The binder covered a patch of a bacterial glucose-6-phosphate isomerase made mostly of β-strands. Hydrophobic side chains lay across its middle, bordered by polar residues and by the exposed backbone of the target's N-terminal strand. Every structure and binding outcome here was predicted, and none was tested by experiment.

Target sequence: MITVTARKLNEMKKVLMDETVFGPSEIYFVVKNPPQNITILLPNLLGKEFNKTYGHYHKPHYPEKYTLLYGKGAVLMQRLKNENDYFGDISKIKFVKLKLNKEFLIPKGFGHSLVNLGDVPLITKDDWNDKNASHLYEPITTKRGMGYYVVKGENGETEFVENCNYNNLPKLIW

Starting binder, a 65-residue minibinder: MNDDAMERLAFYLILFINTDDEDKKEKIKEKMEELESKLDVDSDDGSSTLSITEFVALFQRAIRR

Backbone model:
Amino acid sequence: MITVTARKLNEMKKVLMDETVFGPSEIYFVVKNPPQNITILLPNLLGKEFNKTYGHYHKPHYPEKYTLLYGKGAVLMQRLKNENDYFGDISKIKFVKLKLNKEFLIPKGFGHSLVNLGDVPLITKDDWNDKNASHLYEPITTKRGMGYYVVKGENGETEFVENCNYNNLPKLIW
Amino acid sequence: MNDDAMERLAFYLILFINTDDEDKKEKIKEKMEELESKLDVDSDDGSSTLSITEFVALFQRAIRR
Repeated sequence: MITVTARKLNEMKKVLMDETVFGPSEIYFVVKNPPQNITILLPNLLGKEFNKTYGHYHKPHYPEKYTLLYGKGAVLMQRLKNENDYFGDISKIKFVKLKLNKEFLIPKGFGHSLVNLGDVPLITKDDWNDKNASHLYEPITTKRGMGYYVVKGENGETEFVENCNYNNLPKLIW
Repeated sequence: MNDDAMERLAFYLILFINTDDEDKKEKIKEKMEELESKLDVDSDDGSSTLSITEFVALFQRAIRR
């Protein structure tokens, strides 16, 4: 059974670096057909920040595979210091550019967000099956996003801004 | 099968993005909409769920800037 959901900009403001930004009413879509989703992430910026998915952990912890189908994008992913404390500190955070038509494994325990680095829609598929886990957004909402915001620099380069709602953030690996 | 439908949808989405001819875009849009009618789509759980037809309309509007 295929369903489609849309992420509204207003819903995203809780996890944006700048909550006052202007942009499209819907910033990404998810086509759901278990055990697969297709995500379509628009190329708009959110202020200086690249467009992104909300971010979540899996509960229980469960891995996921992503495949880039179109556009340019990356996964920002972070592992909890204590896997039983979803609201706690981060022990590792990585930014991994996806390669066209190549599977990328997000290991269990990594909360993650998809980032559009390009000027065209980013399209990915994954192997999500809600029989294995559910999406847990609250730890991301509570901290107003992932550990870093991914922003477009003055010359178009990818830059990273620490999210001050996290304590003791590790250095980003990219 | 369902995997085939998702692969075809992804293919048509990519084709739609990369096609400039409005008549051809309309035909691609029809192909995407046919995927909805060939699948048993029941039970909306009351969230902000879109039909494929609604999604395509919103997506087309969004990428035209």

The binder's first and third helices lay against the patch, and a long loop ran beside the N-terminal strand. Each round altered the template, the best design so far, and was judged against it.

Round 1 combined L50->F in the loop with F55->V in the third helix, and predicted binding was much weaker. Binder F50 kept the leucine's backbone hydrogen bond to target V4 but traded contact with F29 for A6. Binder F55 had spanned target V4, F29 and I40, whereas the short valine missed I40. Poorer coverage of this hydrophobic surface may explain the loss, and the changes were discarded.

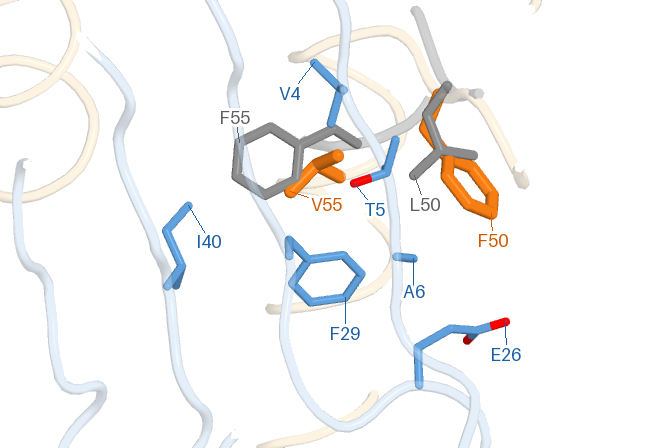
L50->F and F55->V near target V4, A6, F29 and I40, with old side chains gray, new ones orange and target residues blue. The close-ups each come from a single predicted structure, whose polar contacts are dashed; some don't hold up in repeat predictions, and the text doesn't count them.

Round 2 tried L50->Y and F55->L, which weakened predicted binding. Binder L55 reached the same target residues as the phenylalanine. Binder Y50 kept the backbone bond to target V4 and added a hydrogen bond to K8, but it too left F29 for A6. That lost contact or the smaller side chain at 55 could have been responsible. The template stayed.

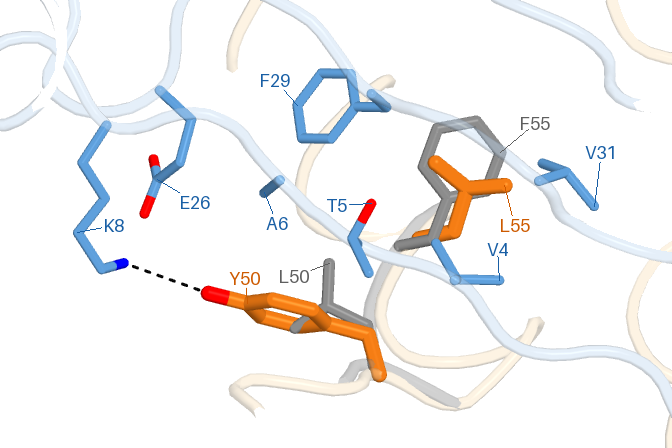
L50->Y and F55->L beside target V4, A6, K8 and F29.

In round 3, L9->Y in the first helix and F59->W in the third left predicted binding far weaker. In the template, binder L9 rested against target V31, and binder F59 against I40, L42 and P121. The variant could not be placed reliably and was dropped. Both replacements were bulkier, so crowding was a plausible cause.

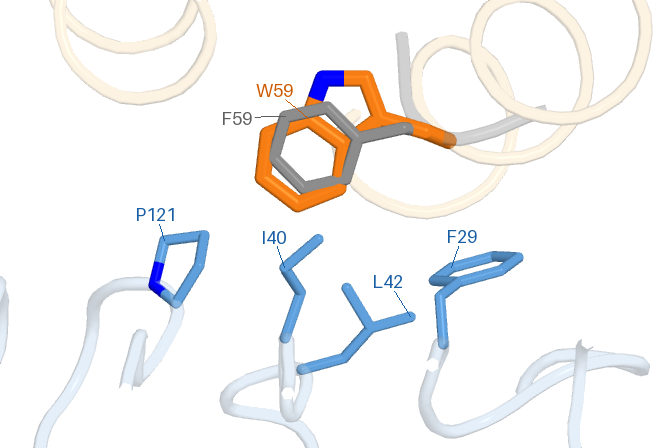
F59->W with target F29, I40, L42 and P121.

Round 4 paired T49->L in the loop with F59->W, and predicted binding fell steeply. Binder T49 had only grazed target T3, V4 and T5. Again no dependable pose emerged, and the template was retained. Suspicion fell on the shared tryptophan, although it was never tried alone.

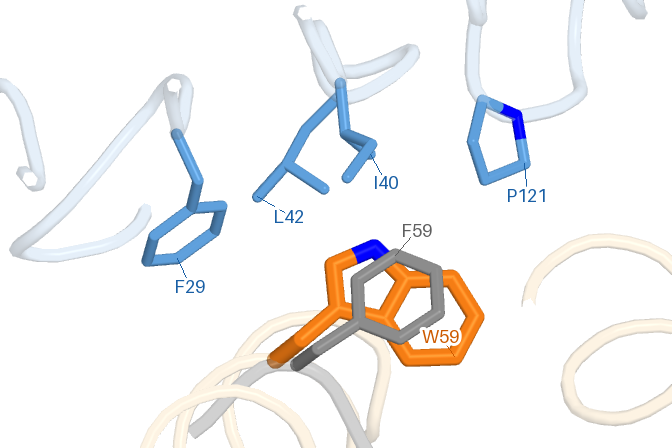
F59->W among target F29, I40, L42 and P121.

With N18->E in the first helix and S48->T in the loop, round 5 gave stronger predicted binding. Binder E18 preserved the asparagine's hydrogen bond and packing with target Y70. Binder S48 had merely brushed the N-terminal strand, but T48 formed a backbone hydrogen bond with target A6. Threonine favors an extended backbone and may have helped the loop pair with the strand, though neither change was isolated. Binder F59 lost touch with target L42 and P121, but the variant became the template.

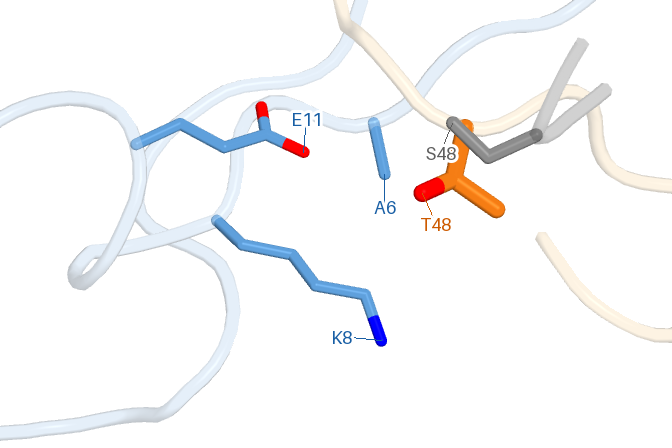
S48->T near target A6, K8 and E11.

Round 6 made the loop changes S37->Y and S47->H, and predicted binding weakened. The binder's serines had touched target I2 and R7 respectively, while neither ring found a lasting partner. Binder L35 and K38 also lost contacts with the target's N-terminus, suggesting that the loop accommodated the larger residues poorly. Neither change was kept.

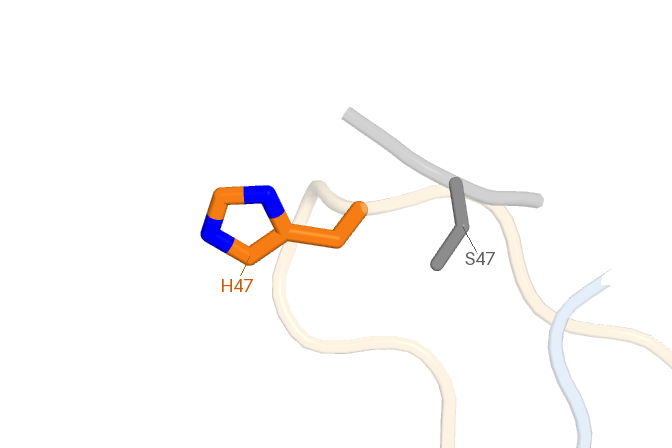
S47->H, with the old binder superimposed on the new pose.

Round 7 introduced I14->L in the first helix and T48->I in the loop, for much weaker predicted binding. Binder I14 had touched target L69 and Y70, but leucine reached only Y70. The backbone bond from binder position 48 moved from target A6 to V4, and the pose shifted. The loop appeared to have slipped along the strand. Isoleucine is β-branched like threonine, so branching alone did not secure the pairing. The template stood.

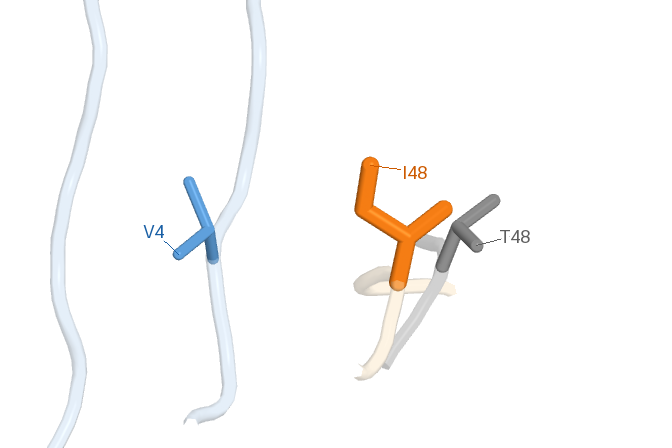
T48->I near target V4, with the old binder overlaid on the new pose.

After T48->Q and F55->Y in round 8, predicted binding was far weaker. In the template, binder T48 bonded to the backbone of target A6, and binder F55 sat among V4, F29, V31 and I40. The variant had no trustworthy pose and was set aside. Tyrosine may have pushed a hydroxyl into nonpolar surroundings, or glutamine may have unsettled the loop.

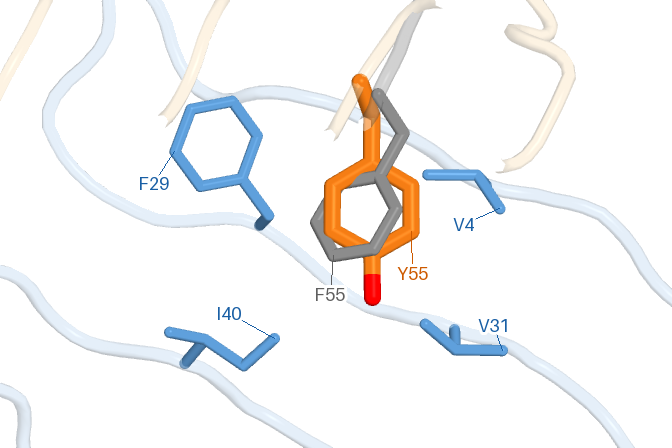
F55->Y amid target V4, F29, V31 and I40.

Round 9 brought A10->G in the first helix and V41->Y in the loop, and predicted binding declined. Binder A10 had lightly touched target I38 and L69, and glycine grazed only I38. Binder V41 had lain against target T3, a contact tyrosine did not hold, and binder K38 lost its backbone bond to target I2. Glycine also tends to destabilize helices, so either change could have contributed. Both were discarded.

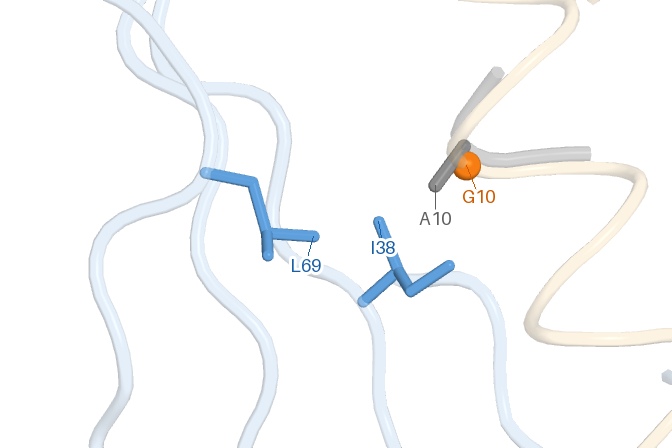
A10->G beside target I38 and L69.

In round 10, the loop changes N2->E and D44->E weakened predicted binding sharply. Binder N2 had skimmed target N33 and Q36, and binder D44 had skimmed Y137. Neither glutamate made a persistent contact, and the backbone bond between binder K38 and target I2 disappeared. These modest losses did not readily explain so large a drop. The template remained.

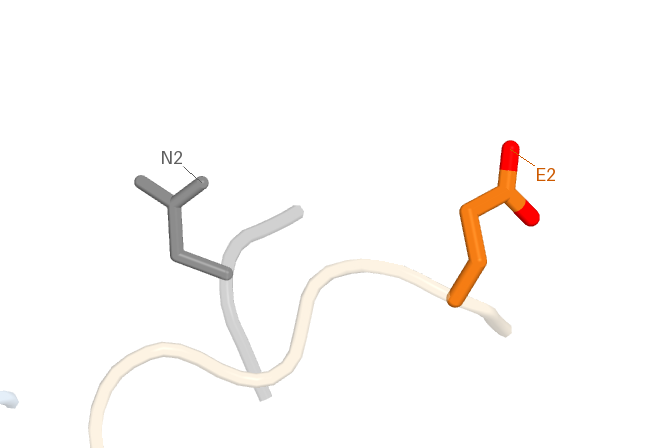
N2->E, with the old binder laid over the new pose.

Round 11 joined E36->K in the loop to F55->Y, and the outcome was much weaker predicted binding. Binder E36 had made only glancing contact with target M1 and I2, while binder F55 was central to the hydrophobic interface. No reliable pose was found, and the variant was dropped. The repeat pointed toward the tyrosine's hydroxyl, though the charge reversal could also have mattered.

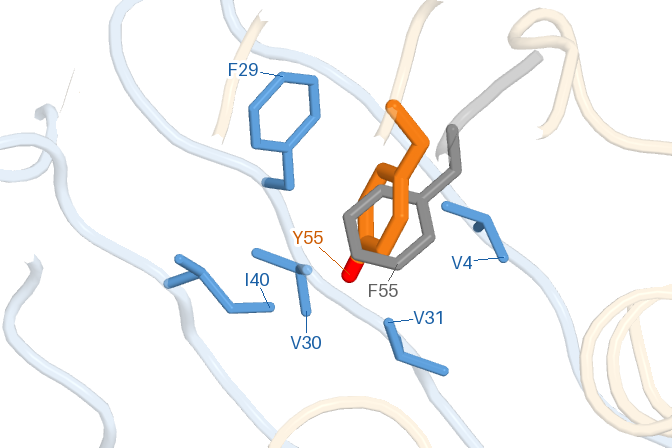
F55->Y near target V4, F29, V31 and I40, with the variant placed on the earlier design's pose.

Round 12 made M6->D in the first helix and E36->P in the loop, and predicted binding grew stronger. Binder M6 had spread across target I2, V31, N33, Q36, N37 and I38. The shorter aspartate touched N33 and I38 and hydrogen-bonded to N33 and Q36, whose amides suit a carboxylate. Binder P36 gained a backbone bond with target I2, perhaps because proline restrained the loop. Nearby, binder D3 formed hydrogen bonds to target M1 and N33, and binder E7 to Q36. This polar network may have outweighed the lost hydrophobic contacts, but the credit belonged to the pair. Both changes entered the template.

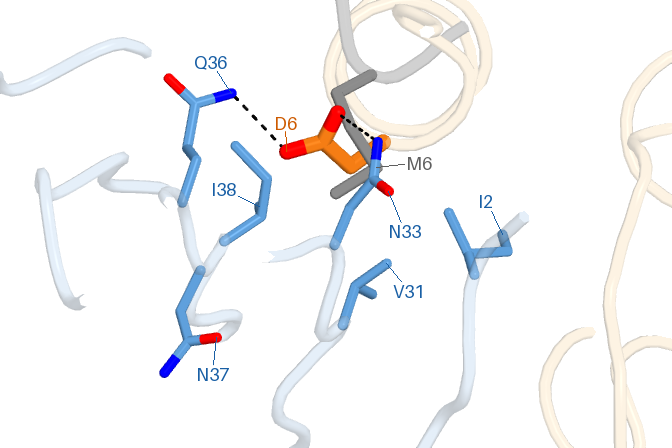
M6->D with target I2, V31, N33, Q36, N37 and I38.

With T49->P and F55->H in round 13, predicted binding became far weaker. Binder T49 had only skirted target V4 and T5, and binder F55 had covered V4, F29 and I40. The variant's placement was uncertain, and it was not kept. Histidine's polar ring probably suited that site poorly, while proline may have distorted the loop between its backbone bonds at 48 and 50.

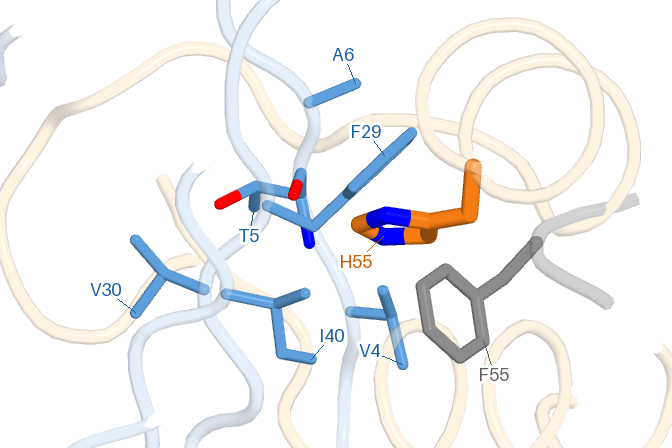
F55->H near target V4, F29 and I40, with the variant overlaid on the earlier design's pose.

Round 14 tested E30->A in the second helix and S47->G in the loop, leaving predicted binding essentially unchanged. Binder position 30 had no stable target contact in either form, and glycine brushed target T5, A6, R7 and E11 just as serine had. Binder D45 exchanged a salt bridge with target R7 for one with K32, possibly an even trade. The template was retained.

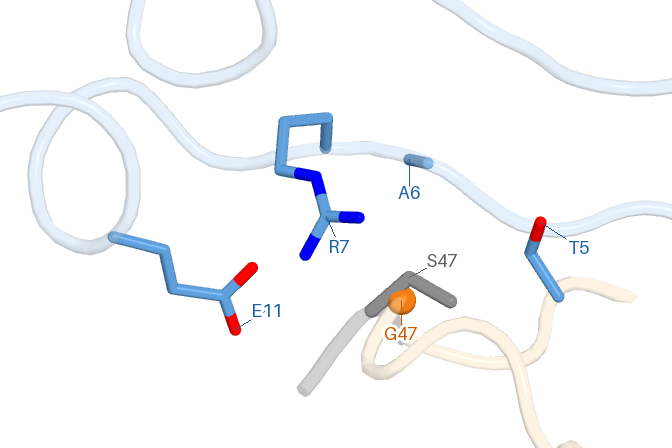
S47->G beside target T5, A6, R7 and E11.

In round 15, the loop changes K38->R and D40->S made no appreciable difference to predicted binding. Binder R38 kept the lysine's contacts with target M1 and T3 and its backbone bond to I2. Binder S40 touched target T3 as the aspartate had. Backbone pairing can tolerate different side chains, which may explain the tie. The template stayed.

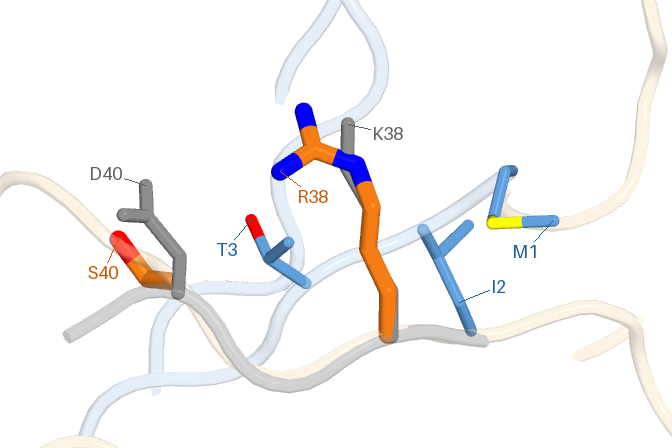
K38->R and D40->S along target M1, I2 and T3.

Round 16 combined E7->L in the first helix with F55->H, and predicted binding was greatly weakened. Binder E7 had made a hydrogen bond to target Q36 and a salt bridge to K125, neither possible for a leucine side chain. Histidine again put polar atoms where binder F55 had met target V4, F29 and I40. Either mismatch could explain the lack of a credible pose, and the variant was discarded.

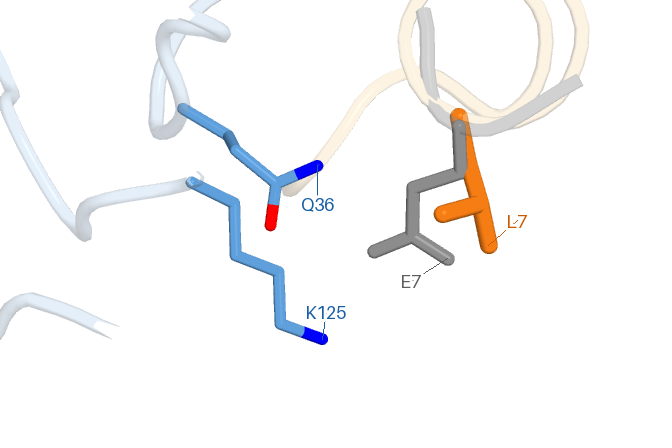
E7->L near target Q36 and K125, with the variant superimposed on the earlier design's pose.

The best design was the template from round 12, carrying M6->D, N18->E, E36->P and S48->T. Its modelled interface was confident, and its predicted binding was much stronger than that of the starting binder.

Final sequence: MNDDADERLAFYLILFIETDDEDKKEKIKEKMEELPSKLDVDSDDGSTTLSITEFVALFQRAIRR

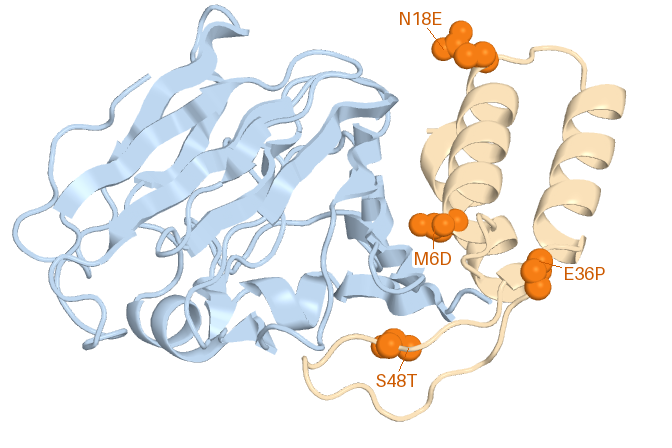
The final complex, with the target pale blue, the binder pale orange and side chains that differ from the start as orange spheres.

The predictions favored a hydrophobic center, with binder F55 over target V4, F29 and I40, and F59 against I40 and P121. Aliphatic residues at binder positions 9, 13, 14, 17, 50 and 58 filled in around them. Every variant replacing F55 or F59 fared worse, although each carried a second change.

At the rim, the predictions favored carboxylates: binder D6 facing target N33 and Q36, E7 facing Q36 and K125, and E18 facing Y70. Along the N-terminal strand, they favored a loop that paired through its backbone, with binder P36 and K38 at target I2, L50 at V4 and T48 at A6. They argued against smaller or more polar residues at binder position 55, tryptophan at 59, and new bulky rings in the loop that followed the strand.